# Substitutions in an antibody Fv against a bacterial Rieske 2Fe-2S domain-containing protein

Target: MGKSRENKRKPPREGRTITVGRAESVPVGRGATVKMKDGSEIALFNVGGQFHAIENFCPHKGYPIADSRLYGNIVECEHHGWRFDVRNGECYTKAGCSLERFDVAIEDGWIRITI

Starting Fv, numbered sequentially along each chain: VH: EVQLQESGPSLVKPSQTLSLTCSVTGDSVSNYSWSWIRKFPGNKLEYMGYISSSGSTYYHPSLKSRISITRDTSKNQYYLQLNSVTTEDTATYYCASKSGTVWGAGTTVTVSS VL: DIVLTQSPATLSVTPGDSVSLSCRASQSIKQFLHWYQQKSHESPRLLIKYTEFLQSGIPSRFSGSGSGTDFTLSINSVETEDFGMYFCQQSINDSITFGGGTKLEIK

Structure prediction before any mutation:
Amino acid sequence: MGKSRENKRKPPREGRTITVGRAESVPVGRGATVKMKDGSEIALFNVGGQFHAIENFCPHKGYPIADSRLYGNIVECEHHGWRFDVRNGECYTKAGCSLERFDVAIEDGWIRITI
Amino acid sequence: EVQLQESGPSLVKPSQTLSLTCSVTGDSVSNYSWSWIRKFPGNKLEYMGYISSSGSTYYHPSLKSRISITRDTSKNQYYLQLNSVTTEDTATYYCASKSGTVWGAGTTVTVSS
Amino acid sequence: DIVLTQSPATLSVTPGDSVSLSCRASQSIKQFLHWYQQKSHESPRLLIKYTEFLQSGIPSRFSGSGSGTDFTLSINSVETEDFGMYFCQQSINDSITFGGGTKLEIK
Repeated sequence: MGKSRENKRKPPREGRTITVGRAESVPVGRGATVKMKDGSEIALFNVGGQFHAIENFCPHKGYPIADSRLYGNIVECEHHGWRFDVRNGECYTKAGCSLERFDVAIEDGWIRITI
Repeated sequence: EVQLQESGPSLVKPSQTLSLTCSVTGDSVSNYSWSWIRKFPGNKLEYMGYISSSGSTYYHPSLKSRISITRDTSKNQYYLQLNSVTTEDTATYYCASKSGTVWGAGTTVTVSS
Repeated sequence: DIVLTQSPATLSVTPGDSVSLSCRASQSIKQFLHWYQQKSHESPRLLIKYTEFLQSGIPSRFSGSGSGTDFTLSINSVETEDFGMYFCQQSINDSITFGGGTKLEIK
């Protein structure tokens, strides 16, 4: 069960790429949390071998979503049942509540995220 | 572990209000969205509505004029109120998490004069 | 309202048979189709969410498939504990509805 975050939706727009780990460290069908220096978090998901990254909070009360159940491209917040498409952050539950997505690349087995 | 238990009357007279309680243990009622579902004689299920963690509600259109779902965080309970019942409201009533993963045992309510 | 039509209404089989249960939606519900089992004197039990994803603790002989309007629950080699009612449910939006059910019974 994830914990609420205080400082949501405040990503820096720098355009730089960071290395977050090995691709094999996130099994297919699983997510992982990427903690940023400013305290914000990115949820990283392995969907069939393809990686996607979105903000790691449910807009409802700010709970993290990286450890929530993944159903194909859909992540469902186990607390409140809010549903997001991990590829683009689209919220299926409520209009206007989409999460910011981040570009992800795999280079020589390393996961790179552009923030 | 989250657990749910329905309680309330087993017999209600036509035109009265049916009131049911769902007692939630294992976590706060405010942390989840919760549903009421009923099963009619003949094994048909009806999704009656839900209350979200924020307190917003959704009701089945056929019930919208007479249903209310509320909660009480201090008692860790949520409630069903169904006004103006008829014999067609005779059913087994279930509380459940909106995700569908946790269900109460159900309570049978008969509407009869 | 989105109507879910389940067929057949009753399916009589012998343990060991493989079966398919149909759920058809009156309009596209994409992948937002879920399957429940309800045995006599028990509460409904979630088997499959989002068309094909088996819930924890559900035997692998259960599987789901389909998309849009046409969905199938398959049980490979039915066991005696599998007899009971099966319901599909859609949740594409807040207007959540159940299908009419299929009764799986021993022949």

All structures and outcomes here were predicted by computer, and none was confirmed by experiment.

## Heavy Tyr32 to Arg and Ser54 to Val; light Phe53 to Leu

Put simply, these substitutions weakened predicted binding relative to the starting design, which remained the reference (the best design so far). Heavy Tyr32 had rested against target Glu78 and His79, and light Phe53 against target Tyr71 and Gly72. The heavy Ser54 backbone had hydrogen-bonded to target His60. The mutant could not be placed reliably, so lost aromatic packing was only a possible cause.

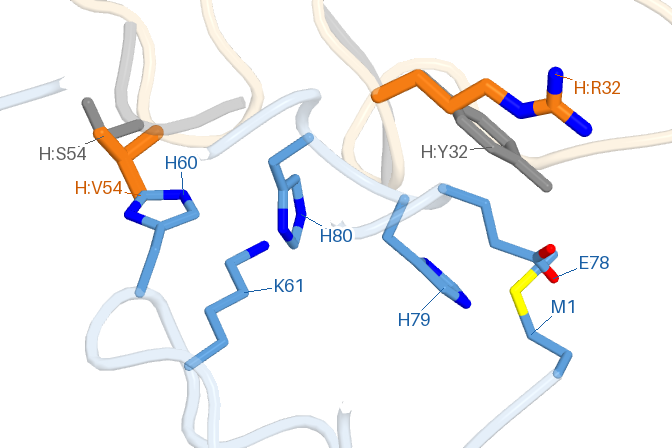
Heavy Tyr32 to Arg and Ser54 to Val are overlaid on the reference pose near target His60, Glu78 and His79, with old side chains gray, new ones orange and target residues blue. Only one of the repeated predictions is pictured each time, with dashes for its possible hydrogen bonds; the text follows the consensus of the predictions, so the two can differ.

## Light Phe32 to Gly, Ser91 to Ala and Ile92 to Val

Against the reference, this mutant's predicted binding was judged far worse. Light Phe32 had covered target Ile74, Arg83 and Tyr92, while light Ser91 hydrogen-bonded to that arginine and light Ile92 grazed it. No dependable pose emerged, but removing a ring and a hydroxyl plausibly left this patch unsupported.

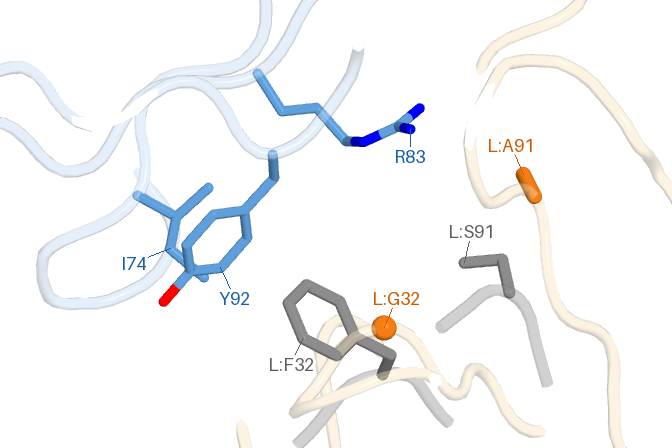
Light Phe32 to Gly and Ser91 to Ala appear beside target Ile74, Arg83 and Tyr92.

## Heavy Tyr32 to Phe; light Tyr50 to His, Ser91 to Ala and Ile92 to Val

This mutant was expected to bind less avidly than the reference. Light Tyr50 had lain against target Tyr71, Ile74 and Arg83 and hydrogen-bonded to Glu76. The smaller histidine may have bridged these poorly, although the pose was uncertain and heavy 32 and light 91 also lost hydroxyls.

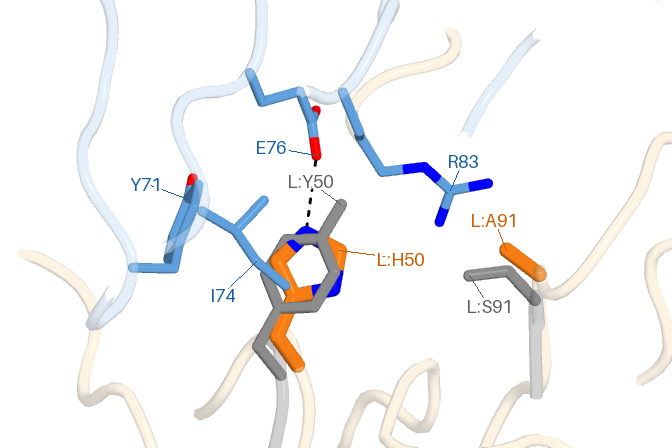
Light Tyr50 to His and Ser91 to Ala appear with target Tyr71, Ile74, Glu76 and Arg83.

## Heavy Asn31 to His and Ser54 to Asp; light Ser91 to Thr

Under these substitutions, predicted binding was better, and the mutant became the reference. Heavy Asp54 packed against and hydrogen-bonded to target His60, where serine had offered only a backbone bond. Heavy His31 kept the backbone bond to target His79 but lost asparagine's bond to Tyr63.

Light Thr91, which retains a hydroxyl, preserved hydrogen bonding to target Arg83, and the light Ile92 backbone joined in. No single substitution could be credited.

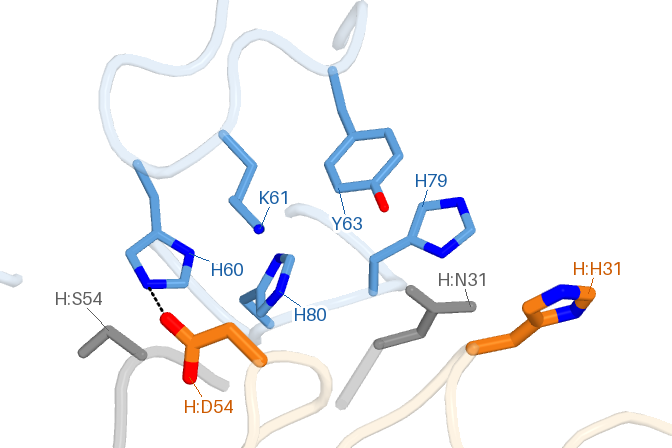
Heavy Asn31 to His and Ser54 to Asp appear near target His60, Tyr63 and His79.

## Heavy Ser52 to Leu and Ser99 to Thr

The computed verdict on this pair was beneficial, and both were carried forward. The serines had only skimmed the target. Now heavy Leu52 in CDR-H2 lay against target Trp82 and Thr93, and heavy Thr99 in CDR-H3 against target Glu76 and Glu78, suggesting that larger side chains filled spare room.

The pose also shifted. The backbone bond of heavy His31 moved from target His79 to His80, heavy Tyr32 and Ser33 gained hydrogen bonds to those residues respectively, and heavy Asp54 lost its bond to target His60.

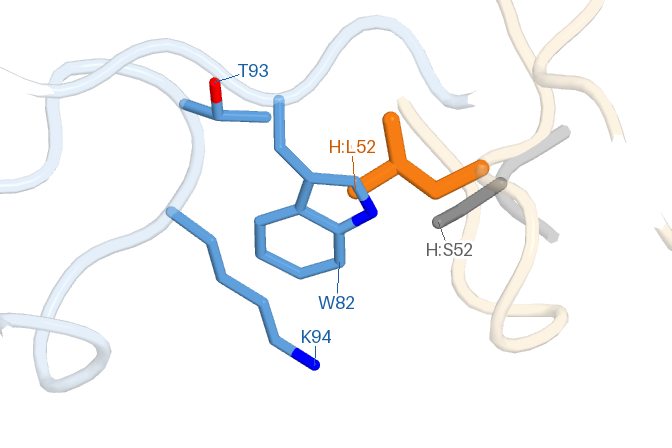
Heavy Ser52 to Leu appears near target Trp82, Thr93 and Lys94, with the old binder overlaid on the new pose.

## Heavy His31 to Asn and Thr101 to Asp

This mutant was predicted to bind more loosely than the reference. The restored heavy Asn31 lost the backbone bond to target His80, and heavy Ser33's bond and Leu52's packing also disappeared, despite gains elsewhere. Heavy 101 made no steady contact in either form, although an indirect effect remained possible.

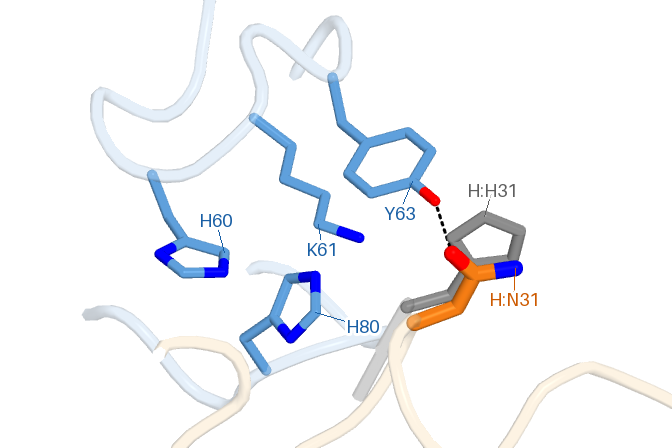
Heavy His31 to Asn is shown with target His60, Tyr63 and His80.

## Heavy His31 to Arg and Lys98 to Ile; light Tyr50 to Glu

In short, this mutant was predicted to stick far less tightly. Its placement was unresolved, but glutamate at light 50 would remove ring packing and put negative charge beside target Glu76. Heavy His31's backbone bond was also at risk. Any relief from removing heavy Lys98's positive charge near target Arg83 was evidently insufficient.

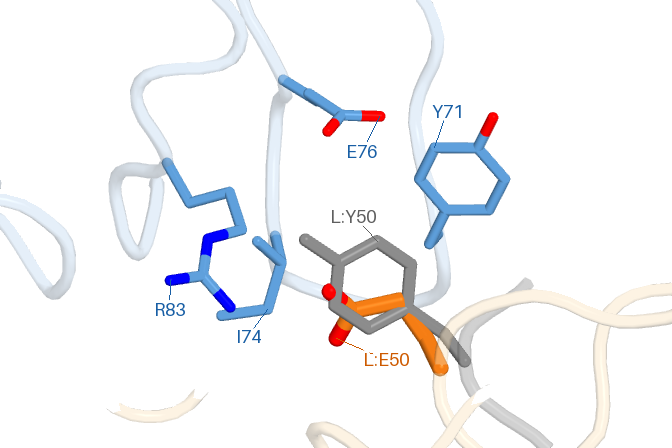
Light Tyr50 to Glu is shown with target Tyr71, Ile74, Glu76 and Arg83.

## Heavy Asp54 to Asn and Thr99 to Asn; light Phe32 to Pro and Leu54 to Tyr

Compared with the reference, modelled binding was judged far worse. Heavy Asp54 had by now formed a salt bridge with target Lys94, which neutral asparagine cannot reproduce. The packing of heavy Thr99 and light Phe32, and light Leu54's backbone bond to target Arg69, may also have suffered. No trustworthy pose showed which contacts survived.

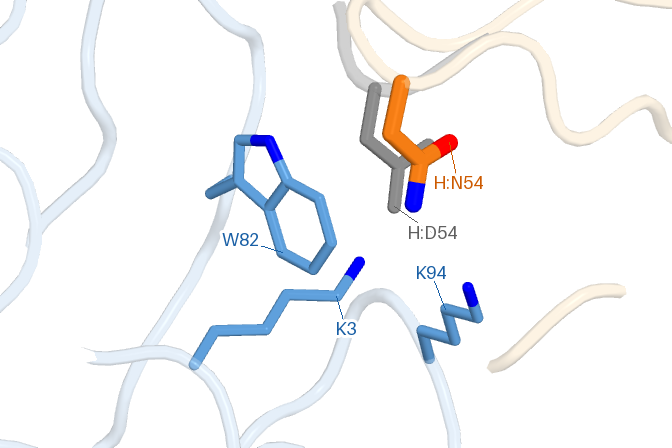
Heavy Asp54 to Asn is overlaid on the reference pose near target Trp82 and Lys94.

## Heavy Ser53 to Leu; light Gln31 to Ile and Phe53 to Met

This mutant was expected to bind far less avidly. Heavy Ser53 had sat against target His80 and hydrogen-bonded to Trp82, a role probably unsuited to bulky, nonpolar leucine. Light Gln31 and Phe53 had contacted target Ile74 and Tyr71 respectively. The new contacts could not be established.

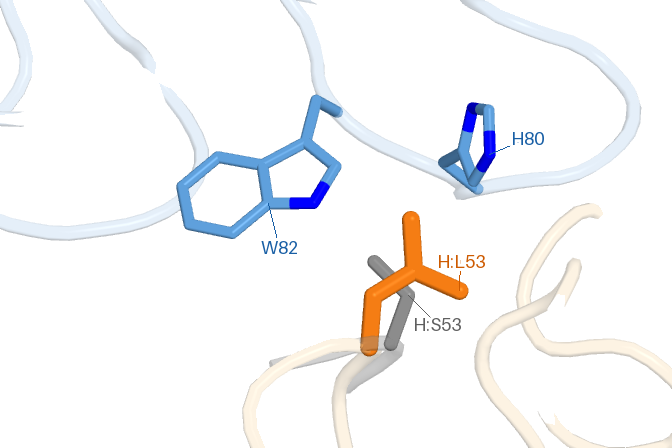
Heavy Ser53 to Leu is overlaid on the reference pose beside target His80 and Trp82.

## Heavy Tyr50 to Phe; light Phe32 to Arg

With this pair, predicted binding was far worse. Heavy Tyr50 had only brushed target Thr93, whereas light Phe32 had packed against target Ile74, Arg83 and Tyr92. An arginine facing Arg83 could be repelled, but the pose was unreliable and neither substitution was tested alone.

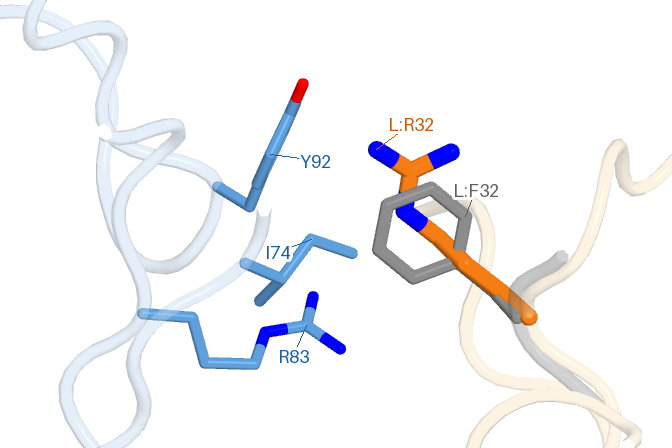
Light Phe32 to Arg is overlaid on the reference pose near target Ile74, Arg83 and Tyr92.

## Heavy Ser56 to Asn; light Tyr50 to Lys

The computed verdict was strongly detrimental. Heavy Ser56 had scarcely reached target Lys94. Lysine at light 50 might have paired with target Glu76, yet no convincing pose formed. Mutants with either charge there had now fared badly, suggesting that charge could not replace tyrosine's packing.

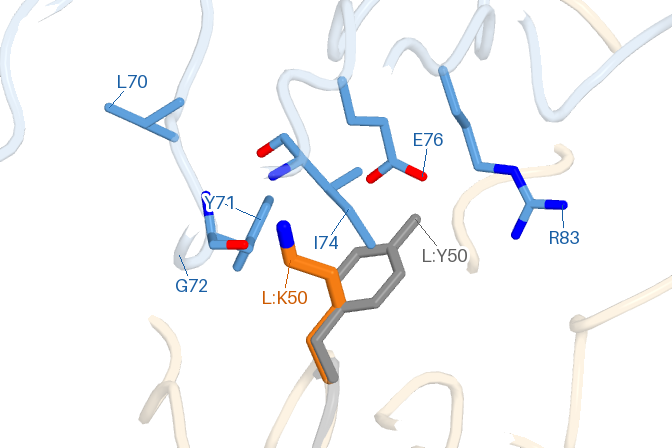
Light Tyr50 to Lys is overlaid on the reference pose near target Tyr71, Ile74 and Glu76.

## Heavy Tyr32 to Gln; light Tyr50 to Trp and Leu54 to Glu

For this mutant, the prediction was much looser binding. Heavy Tyr32 had packed against and hydrogen-bonded to target His79, and light Leu54's backbone had bonded to target Arg69. Tryptophan kept light 50 aromatic, but its bulk and missing hydroxyl may have spoiled the fit at target Glu76. The new arrangement remained uncertain.

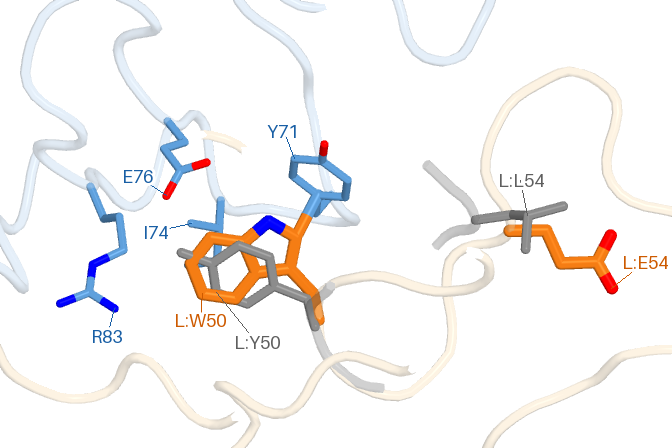
Light Tyr50 to Trp and Leu54 to Glu appear with target Tyr71, Ile74 and Glu76.

## Light Thr51 to Ile and Gln55 to Met

Put simply, these CDR-L2 substitutions tightened predicted binding, and both entered the reference. Before and after, light 51 made no steady contact and light 55 only grazed target Arg69 and Tyr71. Heavy Lys98 no longer sat close to target Arg83, while light Gln31 lost its packing against target Ile74. The contacts did not clearly explain the gain.

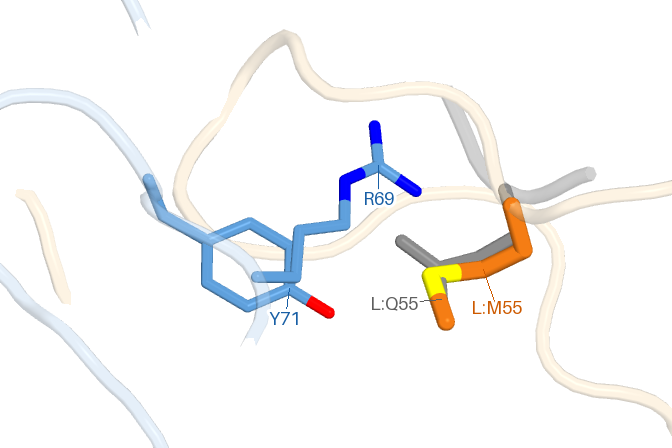
Light Gln55 to Met is shown beside target Arg69 and Tyr71.

## Heavy His31 to Gln, Tyr32 to Thr and Leu52 to His; light Phe32 to Asp

Against the reference, predicted binding was judged worse. Heavy 31 and 32 lost their hydrogen bonds to target His80 and His79. Heavy His52 lay against target His60 and His80, whereas leucine had covered Trp82, Thr93 and Lys94, and heavy Asp54 lost its salt bridge. Light Asp32 still touched target Tyr92 and exchanged packing against Arg83 for a salt bridge, which apparently could not offset the losses.

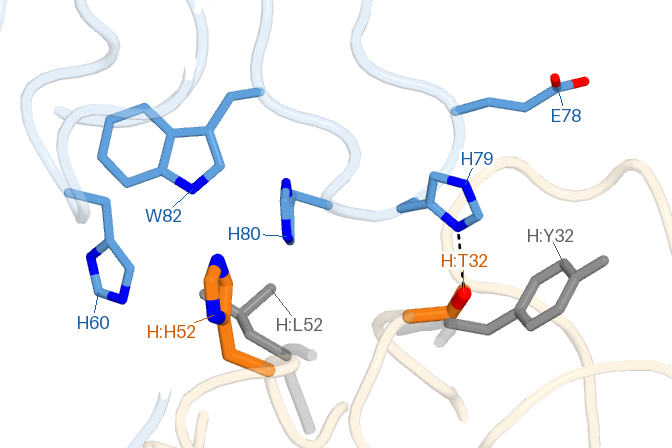
Heavy Leu52 to His and Tyr32 to Thr appear near target His60, His79 and His80, with the old binder overlaid on the new pose.

## Light Glu52 to Lys, Ile92 to Leu, Asn93 to Leu and Ser95 to Pro

This mutant was expected to bind more avidly and became the reference. Light Leu92 in CDR-L3 packed against target Tyr92, where isoleucine had made no steady contact, perhaps because leucine branches farther from the backbone. The other substituted positions had no lasting contact before or after, but could have shaped their loops. Light Gln31 regained target Ile74, and light Tyr50 added packing against target Glu76, although heavy Lys98 again approached target Arg83.

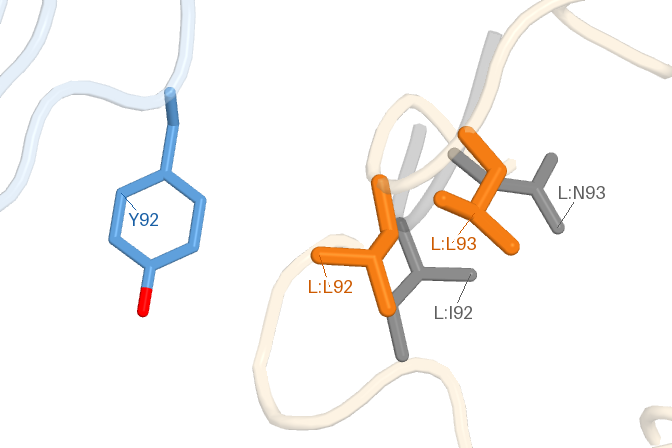
Light Ile92 to Leu and Asn93 to Leu are shown with target Tyr92.

## The resulting design

That last mutant was the best overall, with a confidently modelled interface and far better predicted binding than the start. It had acquired heavy His31, Leu52, Asp54 and Thr99, and light Ile51, Lys52, Met55, Thr91, Leu92, Leu93 and Pro95.

Final Fv: VH: EVQLQESGPSLVKPSQTLSLTCSVTGDSVSHYSWSWIRKFPGNKLEYMGYILSDGSTYYHPSLKSRISITRDTSKNQYYLQLNSVTTEDTATYYCASKTGTVWGAGTTVTVSS VL: DIVLTQSPATLSVTPGDSVSLSCRASQSIKQFLHWYQQKSHESPRLLIKYIKFLMSGIPSRFSGSGSGTDFTLSINSVETEDFGMYFCQQTLLDPITFGGGTKLEIK

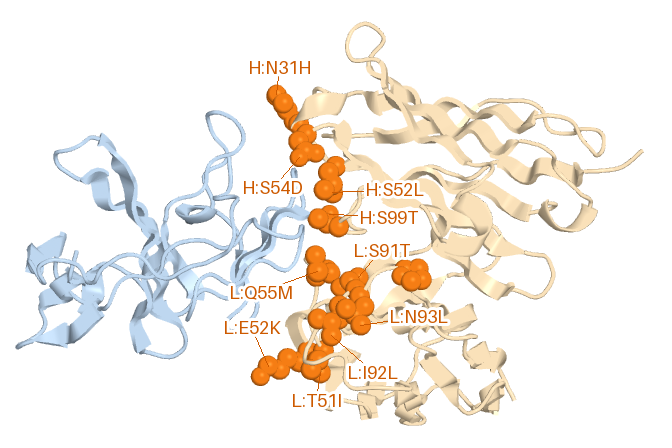
The final complex shows the target in pale blue, the binder in pale orange and side chains changed from the start as orange spheres.

## What this target wants from a binder

On the light chain, the predictions favored Tyr50 against target Tyr71, Ile74 and Glu76, and Phe32 against target Ile74, Arg83 and Tyr92. Around these rings, light Lys49 paired with target Glu76, light Thr91 hydrogen-bonded to target Arg83, and light Phe53 and Leu92 supplied nonpolar packing.

On the heavy chain, they favored His31, Tyr32 and small, polar Ser33 and Ser53 around target His79 and His80. They also favored modest bulk at heavy 52 and 99, and an acid at heavy 54 facing target Lys94.

Every mutant that replaced light Phe32, Tyr50 or Phe53, or heavy Tyr32, had weaker predicted binding. Because substitutions always came in groups, each preference remained an inference, but the predictions argued against giving up these rings, even for a complementary charge.